# A minibinder against a putative bacterial pre-16S rRNA nuclease

The starting design is a 94-residue minibinder that lays its fourth strand along an extended stretch of its target, a putative pre-16S rRNA nuclease from bacteria.

Target sequence: MKRILGIDWGEKKMGVSVSDLLHITASGVGVFYGDKEEKMKKIGELIKKYDVEKIVLGLPISLSGKIENQGKMTLEIKDEIEERFKIKIELIDERFTSKISKDKFSYEKKKGLKIKQKKIEDDVSSAIIILNSYLSRLR

Starting design: SQKRELVKVIKAWLQKELPEEQELIDTLERELLKRLEALEPGGEFEISESSKRGYRVIVFASQKGNLIEATVPIVDAETGMALEEMQWELELDN

Predicted complex (target, then binder):
Amino acid sequence: MKRILGIDWGEKKMGVSVSDLLHITASGVGVFYGDKEEKMKKIGELIKKYDVEKIVLGLPISLSGKIENQGKMTLEIKDEIEERFKIKIELIDERFTSKISKDKFSYEKKKGLKIKQKKIEDDVSSAIIILNSYLSRLR
Amino acid sequence: SQKRELVKVIKAWLQKELPEEQELIDTLERELLKRLEALEPGGEFEISESSKRGYRVIVFASQKGNLIEATVPIVDAETGMALEEMQWELELDN
């Protein structure tokens, strides 16, 4: 079988995950920064690199069920990916995905200053969760 | 100023992560200070600088009320992949 990509698309960055050949587990590829065209080019490169047959894309929906600006952007991106790469996109409704809590932050308060800092862990976990949600439905 | 102290903290972190990129860091320091001094509540900005060694450092900054947030990814310039990322919050005195 060919592999499946999971994508957590954002305006400034995207997280990417990839399945194994048996479609059982998802693993992280990375987080990529760039404008829309840079991210689209990266998607094309990853489709070729991993011999991808399908992309799973997270769809942000409000708890009320309404698709707001981020969700509308995601639907637009879906159409562009399908047109550009001729690849099937599956949408995963993010309202009901199980997410692993990621409380990996540390604050360091500088003496005499009101400055806090937090290391941002590689946030590929959302892309992994999106893809795993899809893979679990296959069984 | 508090904004200048934020720049010093960000610079120190960049020097630690990218010790051979002093020219890039100096350029970012000057531009960051300029943009932070002009930043007002509700404002935001983005700075991006690349080195010939293949790093790109991006600064996303915004201000809501008296709180300034700065997010700084260090990115592989060729692939776009995030290598390291730090966030700071500065609470301004009113």
């Amino acid at each position: 079988m060919k592999r499946i990509l999971g994508i957590d698309w954002g305006e400034k960055k995207m997280g990417v995950s990839v399945s194994d050949l048996l479609h059982i587990t998802a693993s992280g590829v990375g987080v990529f920064y760039g404008d829309k065209e840079e991210k689209m080019k990266k998607i094309g490169e990853l489709i070729k690199k991993y011999d991808v047959e399908k992309i799973v894309l997270g769809l942000p929906i409000s708890l009320s069920g309404k698709i707001e600006n981020q969700g509308k952007m995601t639907l637009e991106i879906k159409d562009e990916i399908e047109e550009r790469f001729k690849i099937k996109i599956e949408l995963i409704d993010e309202r009901f995905t199980s997410k692993i809590s990621k409380d990996k932050f540390s604050y360091e308060k500088k003496k005499g200053l009101k400055i806090k800092q937090k290391k941002i862990e590689d946030d590929v976990s959302s892309a992994i969760i999106i893809l795993n949600s899809y893979l679990s439905r296959l069984r | 100023s508090q904004k200048r102290e934020l720049v010093k903290v960000i610079k120190a972190w960049l020097q630690k992560e990218l010790p051979e990129e002093q020219e890039l860091i100096d350029t970012l320091e000057r531009e960051l200070l300029k943009r932070l001094e002009a930043l007002e509540p509700g404002g935001e900005f983005e700075i991006s600088e690349s080195s010939k060694r293949g790093y790109r450092v991006i600064v996303f900054a915004s201000q809501k009320g008296n709180l300034i947030e700065a997010t700084v990814p260090i990115v592989d310039a060729e692939t776009g992949m995030a290598l390291e990322e730090m966030q700071w919050e500065l609470e301004l005195d009113n």

Binder residues E85, Q87, E89 and E91 form backbone hydrogen bonds with target I120, K118, K116 and K114. In the preceding loop, G80 and A82 do the same with target Y33 and V31. Binder I58, F60, P73 and V75 gather around target Y33, while the first helix rests on target K110, L113 and I115.

All structures and effects here come from comparing computed models, and none is measured. Each variant is built on and compared with the template, the best design up to that point. Residues belong to the binder unless labelled as the target's.

## R56T/E85L

R56T/E85L is predicted to diminish binding sharply. In the template, R56 on strand 2 forms a salt bridge with target E38, and E85 hydrogen-bonds to target Y33. Threonine lacks the charge and leucine the polar tip for these roles, but the variant has no reliable pose in which to check either explanation.

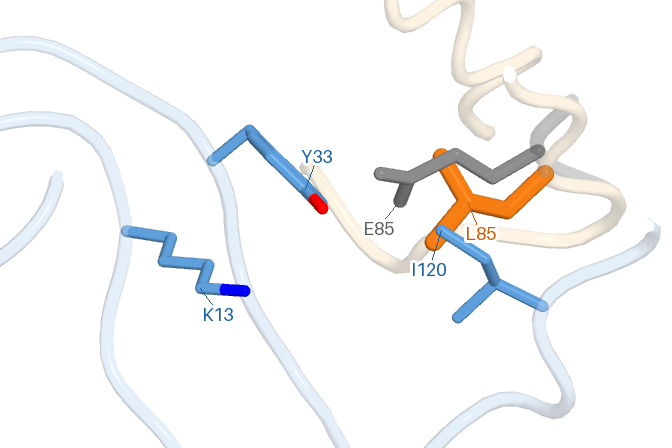
E85L beside target K13, Y33 and I120, with the old side chain gray, the new one orange and target residues blue. Dashes in these pictures mark polar contacts in a single prediction; the text follows the consensus of the predictions, so the two can differ.

## E5K/F60H/L90M

This variant underperforms in silico. K5 and M90 keep their predecessors' contacts with target L113 and I115. On strand 2, H60 still reaches target K12 but loses target Y33, which may favor the larger, less polar phenylalanine ring. E91 also stops packing against target K114.

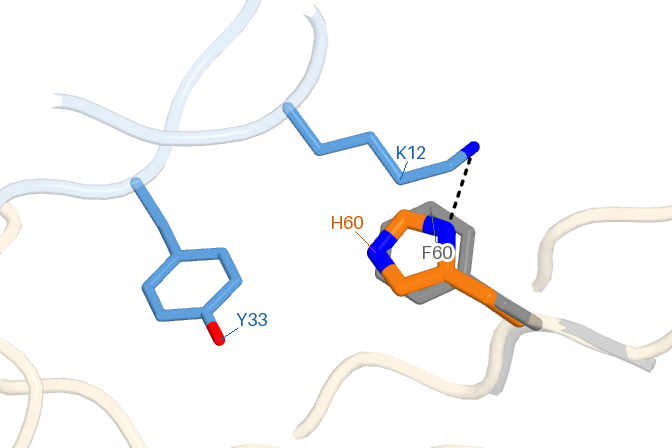
F60H with target K12 and Y33.

## E84L/E85D

With E84L/E85D, the design is predicted to bind more weakly. L84 gives up a salt bridge to target K119 and only grazes target I120. D85 keeps the hydrogen bond to target Y33, but loses its backbone bond to target I120 and puts a negative charge near target D123. Either change could be responsible.

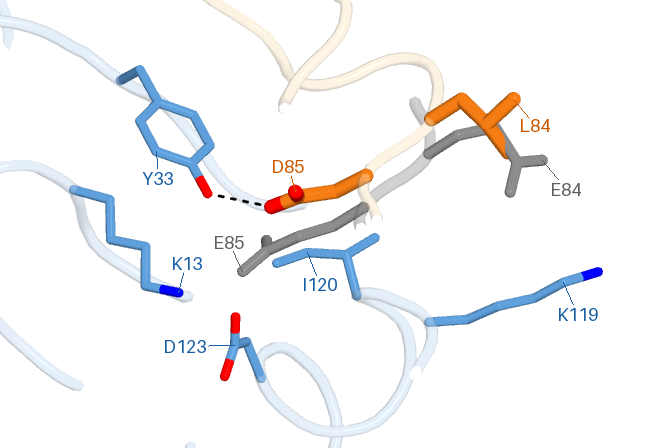
E84L and E85D among target K13, Y33, K119, I120 and D123.

## E85K/E89D

E85K/E89D is a poorer predicted binder. Both strand 4 positions keep their backbone bonds, and K85 still hydrogen-bonds to target Y33. The lysine gains a salt bridge with target D122 but lies near target K13, so repulsion may offset that gain.

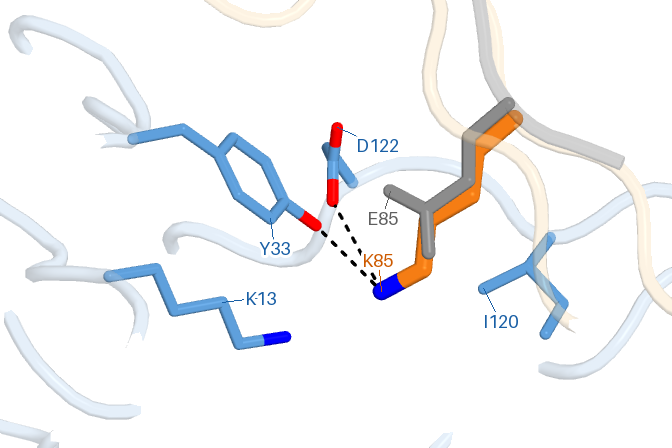
E85K with target K13, Y33, I120 and D122.

## F60P/E85L

The F60P/E85L variant underperforms heavily in silico, and its placement is uncertain. Both original side chains touch target Y33. Proline removes an aromatic ring and probably distorts strand 2, while leucine removes a hydrogen-bonding group.

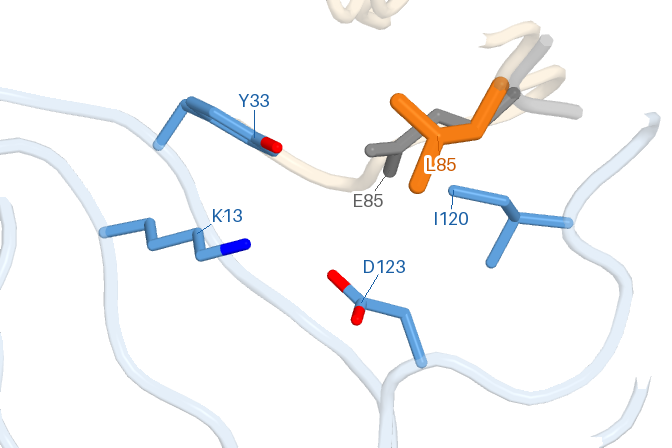
E85L near target K13, Y33, I120 and D123.

## I58A/A82G/E89Q

I58A/A82G/E89Q leaves predicted binding about the same, and the template stays. Positions 58, 82 and 60 all stop packing on target Y33, although G82 keeps its backbone bond to target V31. Q89 adds contact with target F105, and E85 gains a salt bridge to target K13. These gains may balance the losses.

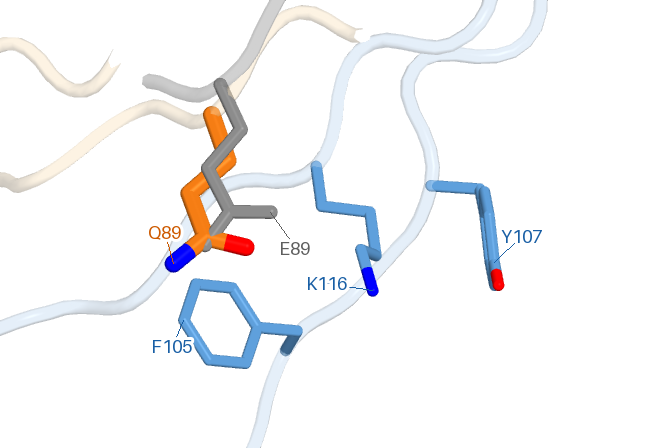
E89Q beside target F105, Y107 and K116.

## Q87R/E89R

This pair performs on a par with the template in silico and is not kept. Both arginines preserve the backbone pairing of strand 4. R87 brings like charge near target K118, while R89 reaches target F105. The pairing seems to tolerate different side chains here, even positive ones facing a lysine-rich stretch.

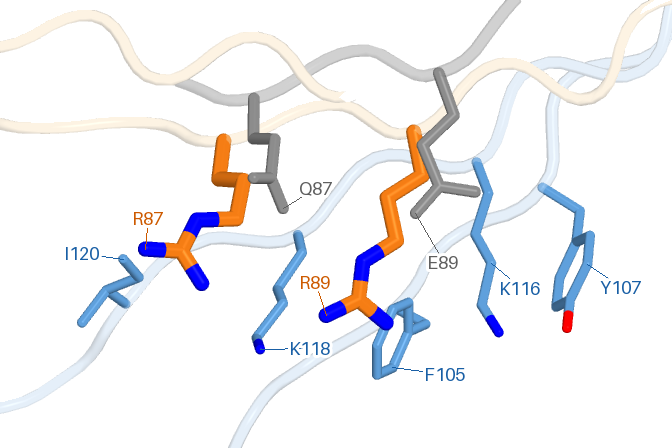
Q87R and E89R with target F105, Y107, K116, K118 and I120.

## V9E/M81W

V9E/M81W is predicted to boost binding and becomes the template. In the loop, M81 packs only on target F32, whereas W81 spreads across target V16, V29, G30, V31, F32, K42 and L46. A broad indole ring suits this largely nonpolar patch. On helix 1, E9 merely brushes target K110, which V9 packs against. Tryptophan is the likelier source of the gain, though neither change is tested alone.

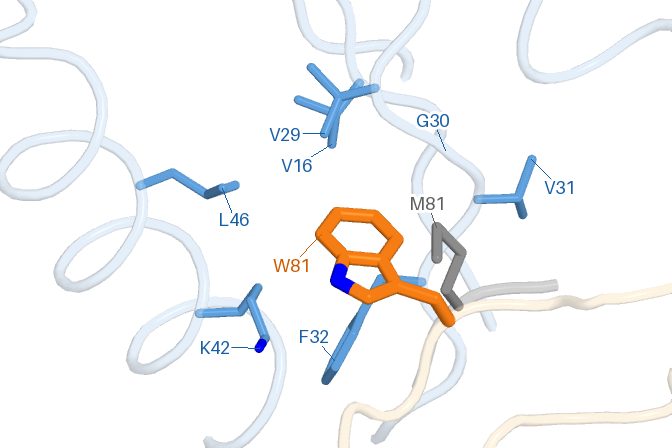
M81W among target V16, V29, G30, V31, F32, K42 and L46.

## F60A/G80Y/L90A

This variant is a much poorer predicted binder, with no dependable pose. Alanine removes the ring that meets target K12 and Y33 at position 60, and trims a marginal contact with target K114 at position 90. Tyrosine may strain or crowd the loop where G80 bonds to the backbone of target Y33.

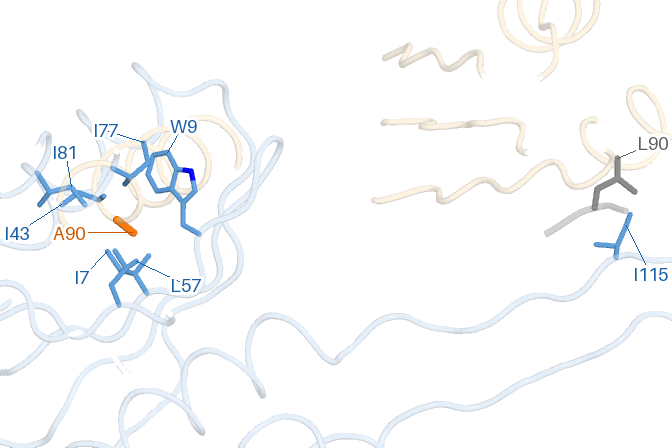
L90A, with the variant laid onto the template's pose and target I7, W9, I43, L57, I77, I81 and I115 drawn.

## L6I/E85W/W88T

L6I/E85W/W88T is predicted to bind far more weakly. W85 packs on target K118 and D123, abandoning the glutamate's interactions with target K13, Y33 and I120. T88 trades packing on target I115 for a hydrogen bond to the backbone of target K114, and I6 picks up target L113. The new contacts apparently cannot replace those lost along strand 4.

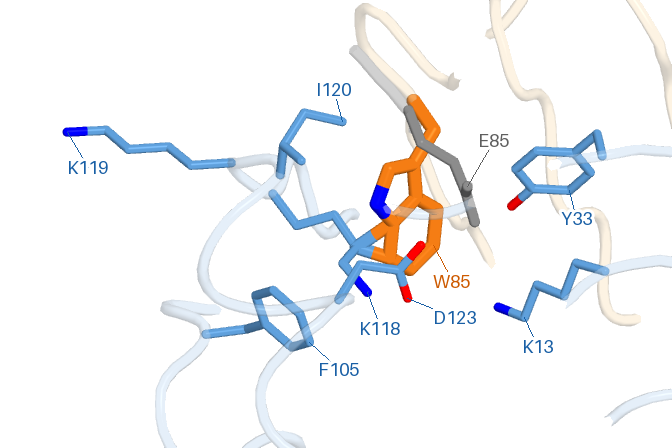
E85W with target K13, Y33, F105, K118, K119, I120 and D123.

## I58L/A70V

The I58L/A70V variant outperforms the template in silico and replaces it. On strand 2, L58 packs against target Y33, which I58 only skims in the template. Position 70, on strand 3, has no lasting target contact before or after. Leucine may fit the tyrosine better, or valine may firm up the binder's own sheet.

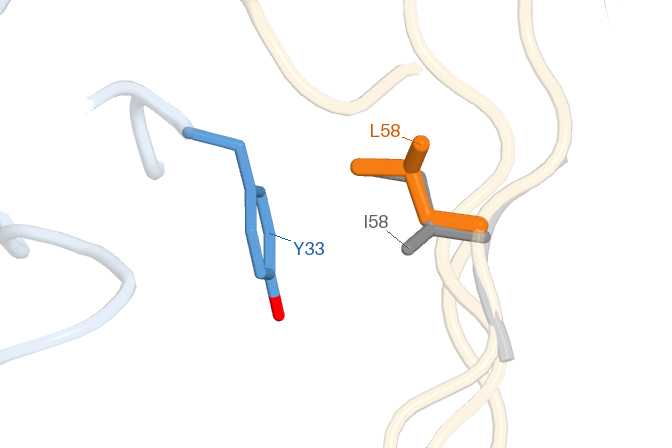
I58L next to target Y33.

## F60I/T79L

F60I/T79L is predicted to diminish binding greatly. I60 still packs on target K12 and Y33, and loop residue 79 keeps its backbone hydrogen bond to target K42. The contacts do not explain the drop, though a branched side chain may be a poor substitute for a flat ring.

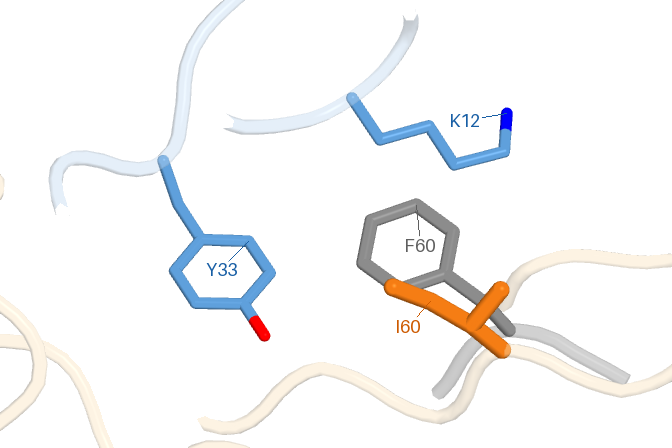
F60I with target K12 and Y33.

## F60H/P73M

F60H/P73M is a far poorer predicted binder, and no convincing pose emerges. Both original residues pack on target Y33. The fall is steeper than with the earlier F60H variant, so replacing the rigid proline on strand 3 may add damage, although the templates and accompanying changes differ.

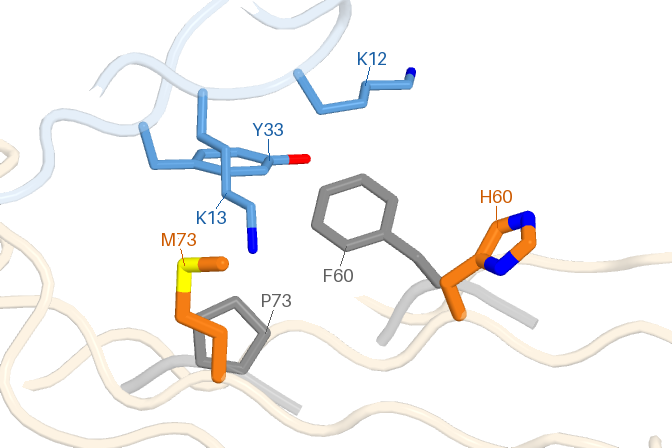
F60H and P73M near target K12, K13 and Y33.

## E46R/E85K/L90F

This combination underperforms by a wide margin in silico. R46 on strand 1 and K85 on strand 4 turn salt bridges with target K12 and K13 into like-charge encounters. They find new partners in target E11 and D123, and F90 packs on target L113 and I115, but this apparently does not make up for facing the two lysines with positive charge.

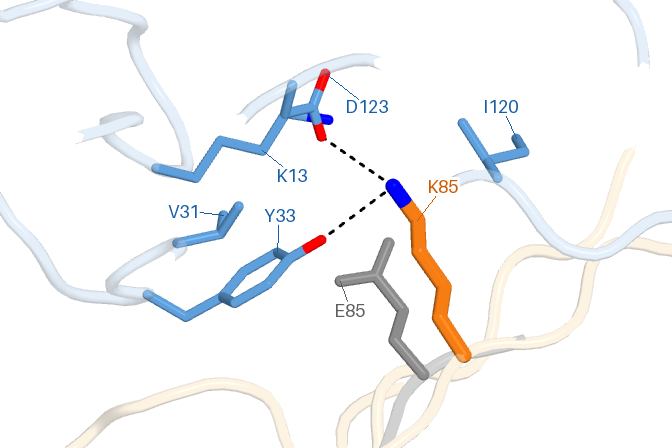
E85K among target K13, V31, Y33, I120 and D123.

## Q2V/E5A

Predicted binding is essentially unchanged by Q2V/E5A, which is not carried forward. Both helix 1 residues originally pack on target L113. V2 shifts to target K111, and A5 makes only glancing contact, suggesting that these side chains contribute little.

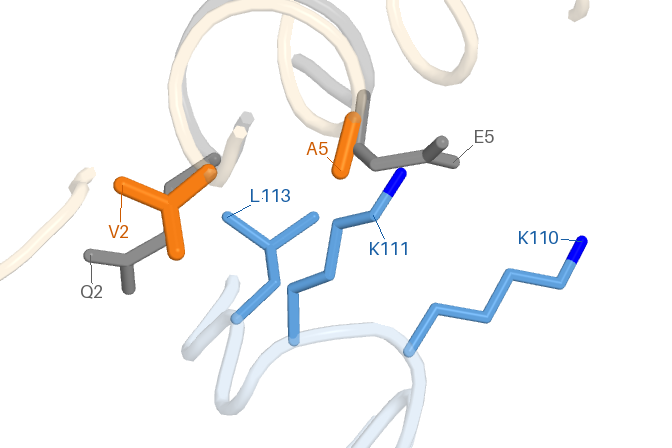
Q2V and E5A beside target K110, K111 and L113.

## E5P/F60K

With E5P/F60K, the design is predicted to bind much more weakly. P5 still touches target L113, though proline can disrupt a helix. K60 loses hold of both target K12 and Y33, plausibly because a flexible, positive side chain is ill suited to a site beside a lysine and an aromatic ring.

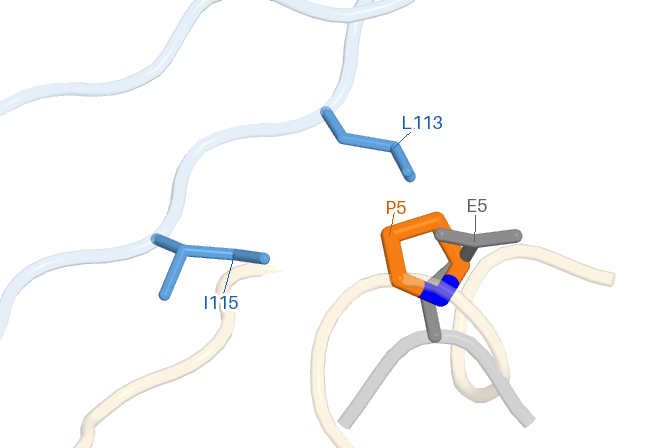
E5P with target L113 and I115.

## F60K/E89G

F60K/E89G also underperforms severely in silico. K60 again makes no stable target contact. G89 retains the backbone bond to target K116 but loses the packing against it. Two large drops sharing F60K point toward that change, without clearing its partners.

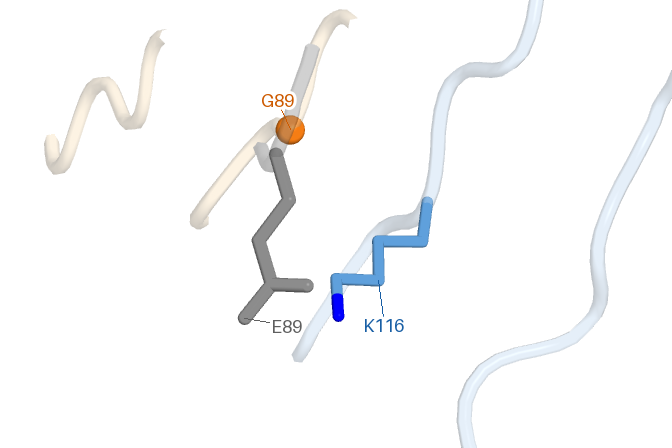
E89G next to target K116.

## L18I/E85Q/L90M

L18I/E85Q/L90M is predicted to bind more tightly and becomes the template. Q85 gives up the salt bridge to target K13 and the backbone bond to target I120, but hydrogen-bonds to both target Y33 and D123. A neutral amide plausibly suits a spot flanked by opposite charges, where glutamate sits close to the aspartate. M90 packs on target L113, improving on the leucine's faint contacts, while loop residue 18 stays off the interface. The credit cannot be divided among the three.

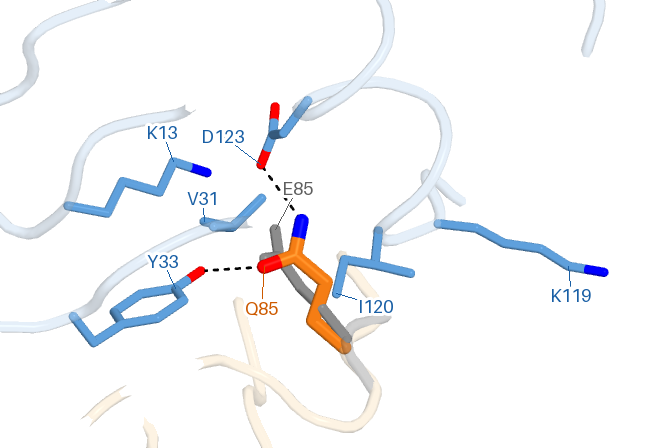
E85Q with target K13, V31, Y33, K119, I120 and D123.

## E84F/Q85I

E84F/Q85I is a poorer predicted binder. F84 finds no steady partner, where E84 grazes target I120. I85 packs on target Y33 and I120 and regains the backbone bond, but cannot make glutamine's side-chain hydrogen bonds, which may matter more. A82 also loses its packing on target V31 and I120.

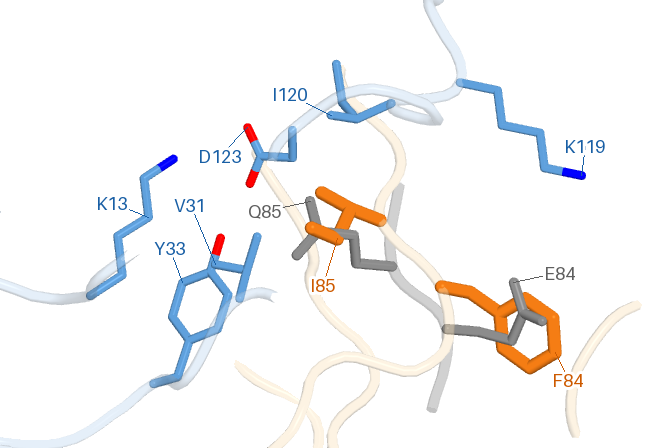
E84F and Q85I among target K13, V31, Y33, K119, I120 and D123.

## The final design: V9E/L18I/I58L/A70V/M81W/E85Q/L90M

The best design carries these seven changes. It is predicted to bind far more tightly than the starting design, and its interface is modelled with confidence.

Final sequence: SQKRELVKEIKAWLQKEIPEEQELIDTLERELLKRLEALEPGGEFEISESSKRGYRVLVFASQKGNLIEVTVPIVDAETGWALEQMQWEMELDN

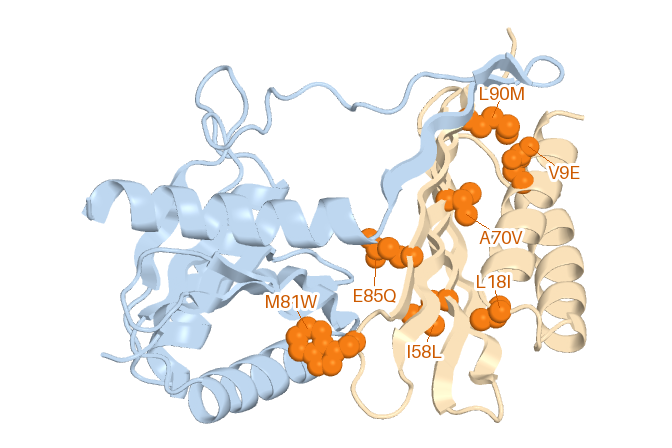
The final complex, with the target pale blue, the binder pale orange and side chains that differ from the start as orange spheres.

## What the target wants from a binder

The predictions favor a binder that pairs its backbone with two parts of the target: G80 and A82 with target Y33 and V31, and Q87 and E89 with target K118 and K116. They also favor a large aromatic residue at position 81, covering the patch around target V16, F32 and L46.

Target Y33 is the hub for side-chain contacts, with F60, P73, V75 and A82 packed around it. Every variant that replaces F60 fares worse, even with isoleucine, so phenylalanine is the preferred choice, although each of these variants carries other changes too. Leucine at 58 accompanies a gain, but its contact with the tyrosine does not persist in the final model.

At position 85, between target K13 and D123, the models favor neutral, polar glutamine, followed by glutamate. Variants with aspartate, lysine, leucine, isoleucine or tryptophan there all underperform. Near the edges, E46, E89 and E91 form salt bridges with target K12, K116 and K114, while W88 and M90 cover target I115 and L113. Positions 2, 5, 87 and 89 appear more tolerant.

The predictions argue against positive charge beside target K12 and K13, and against hydrophobic side chains in place of the hydrogen bonds at 85. More tentatively, they discourage replacing P73 or G80 and introducing proline into a helix or strand.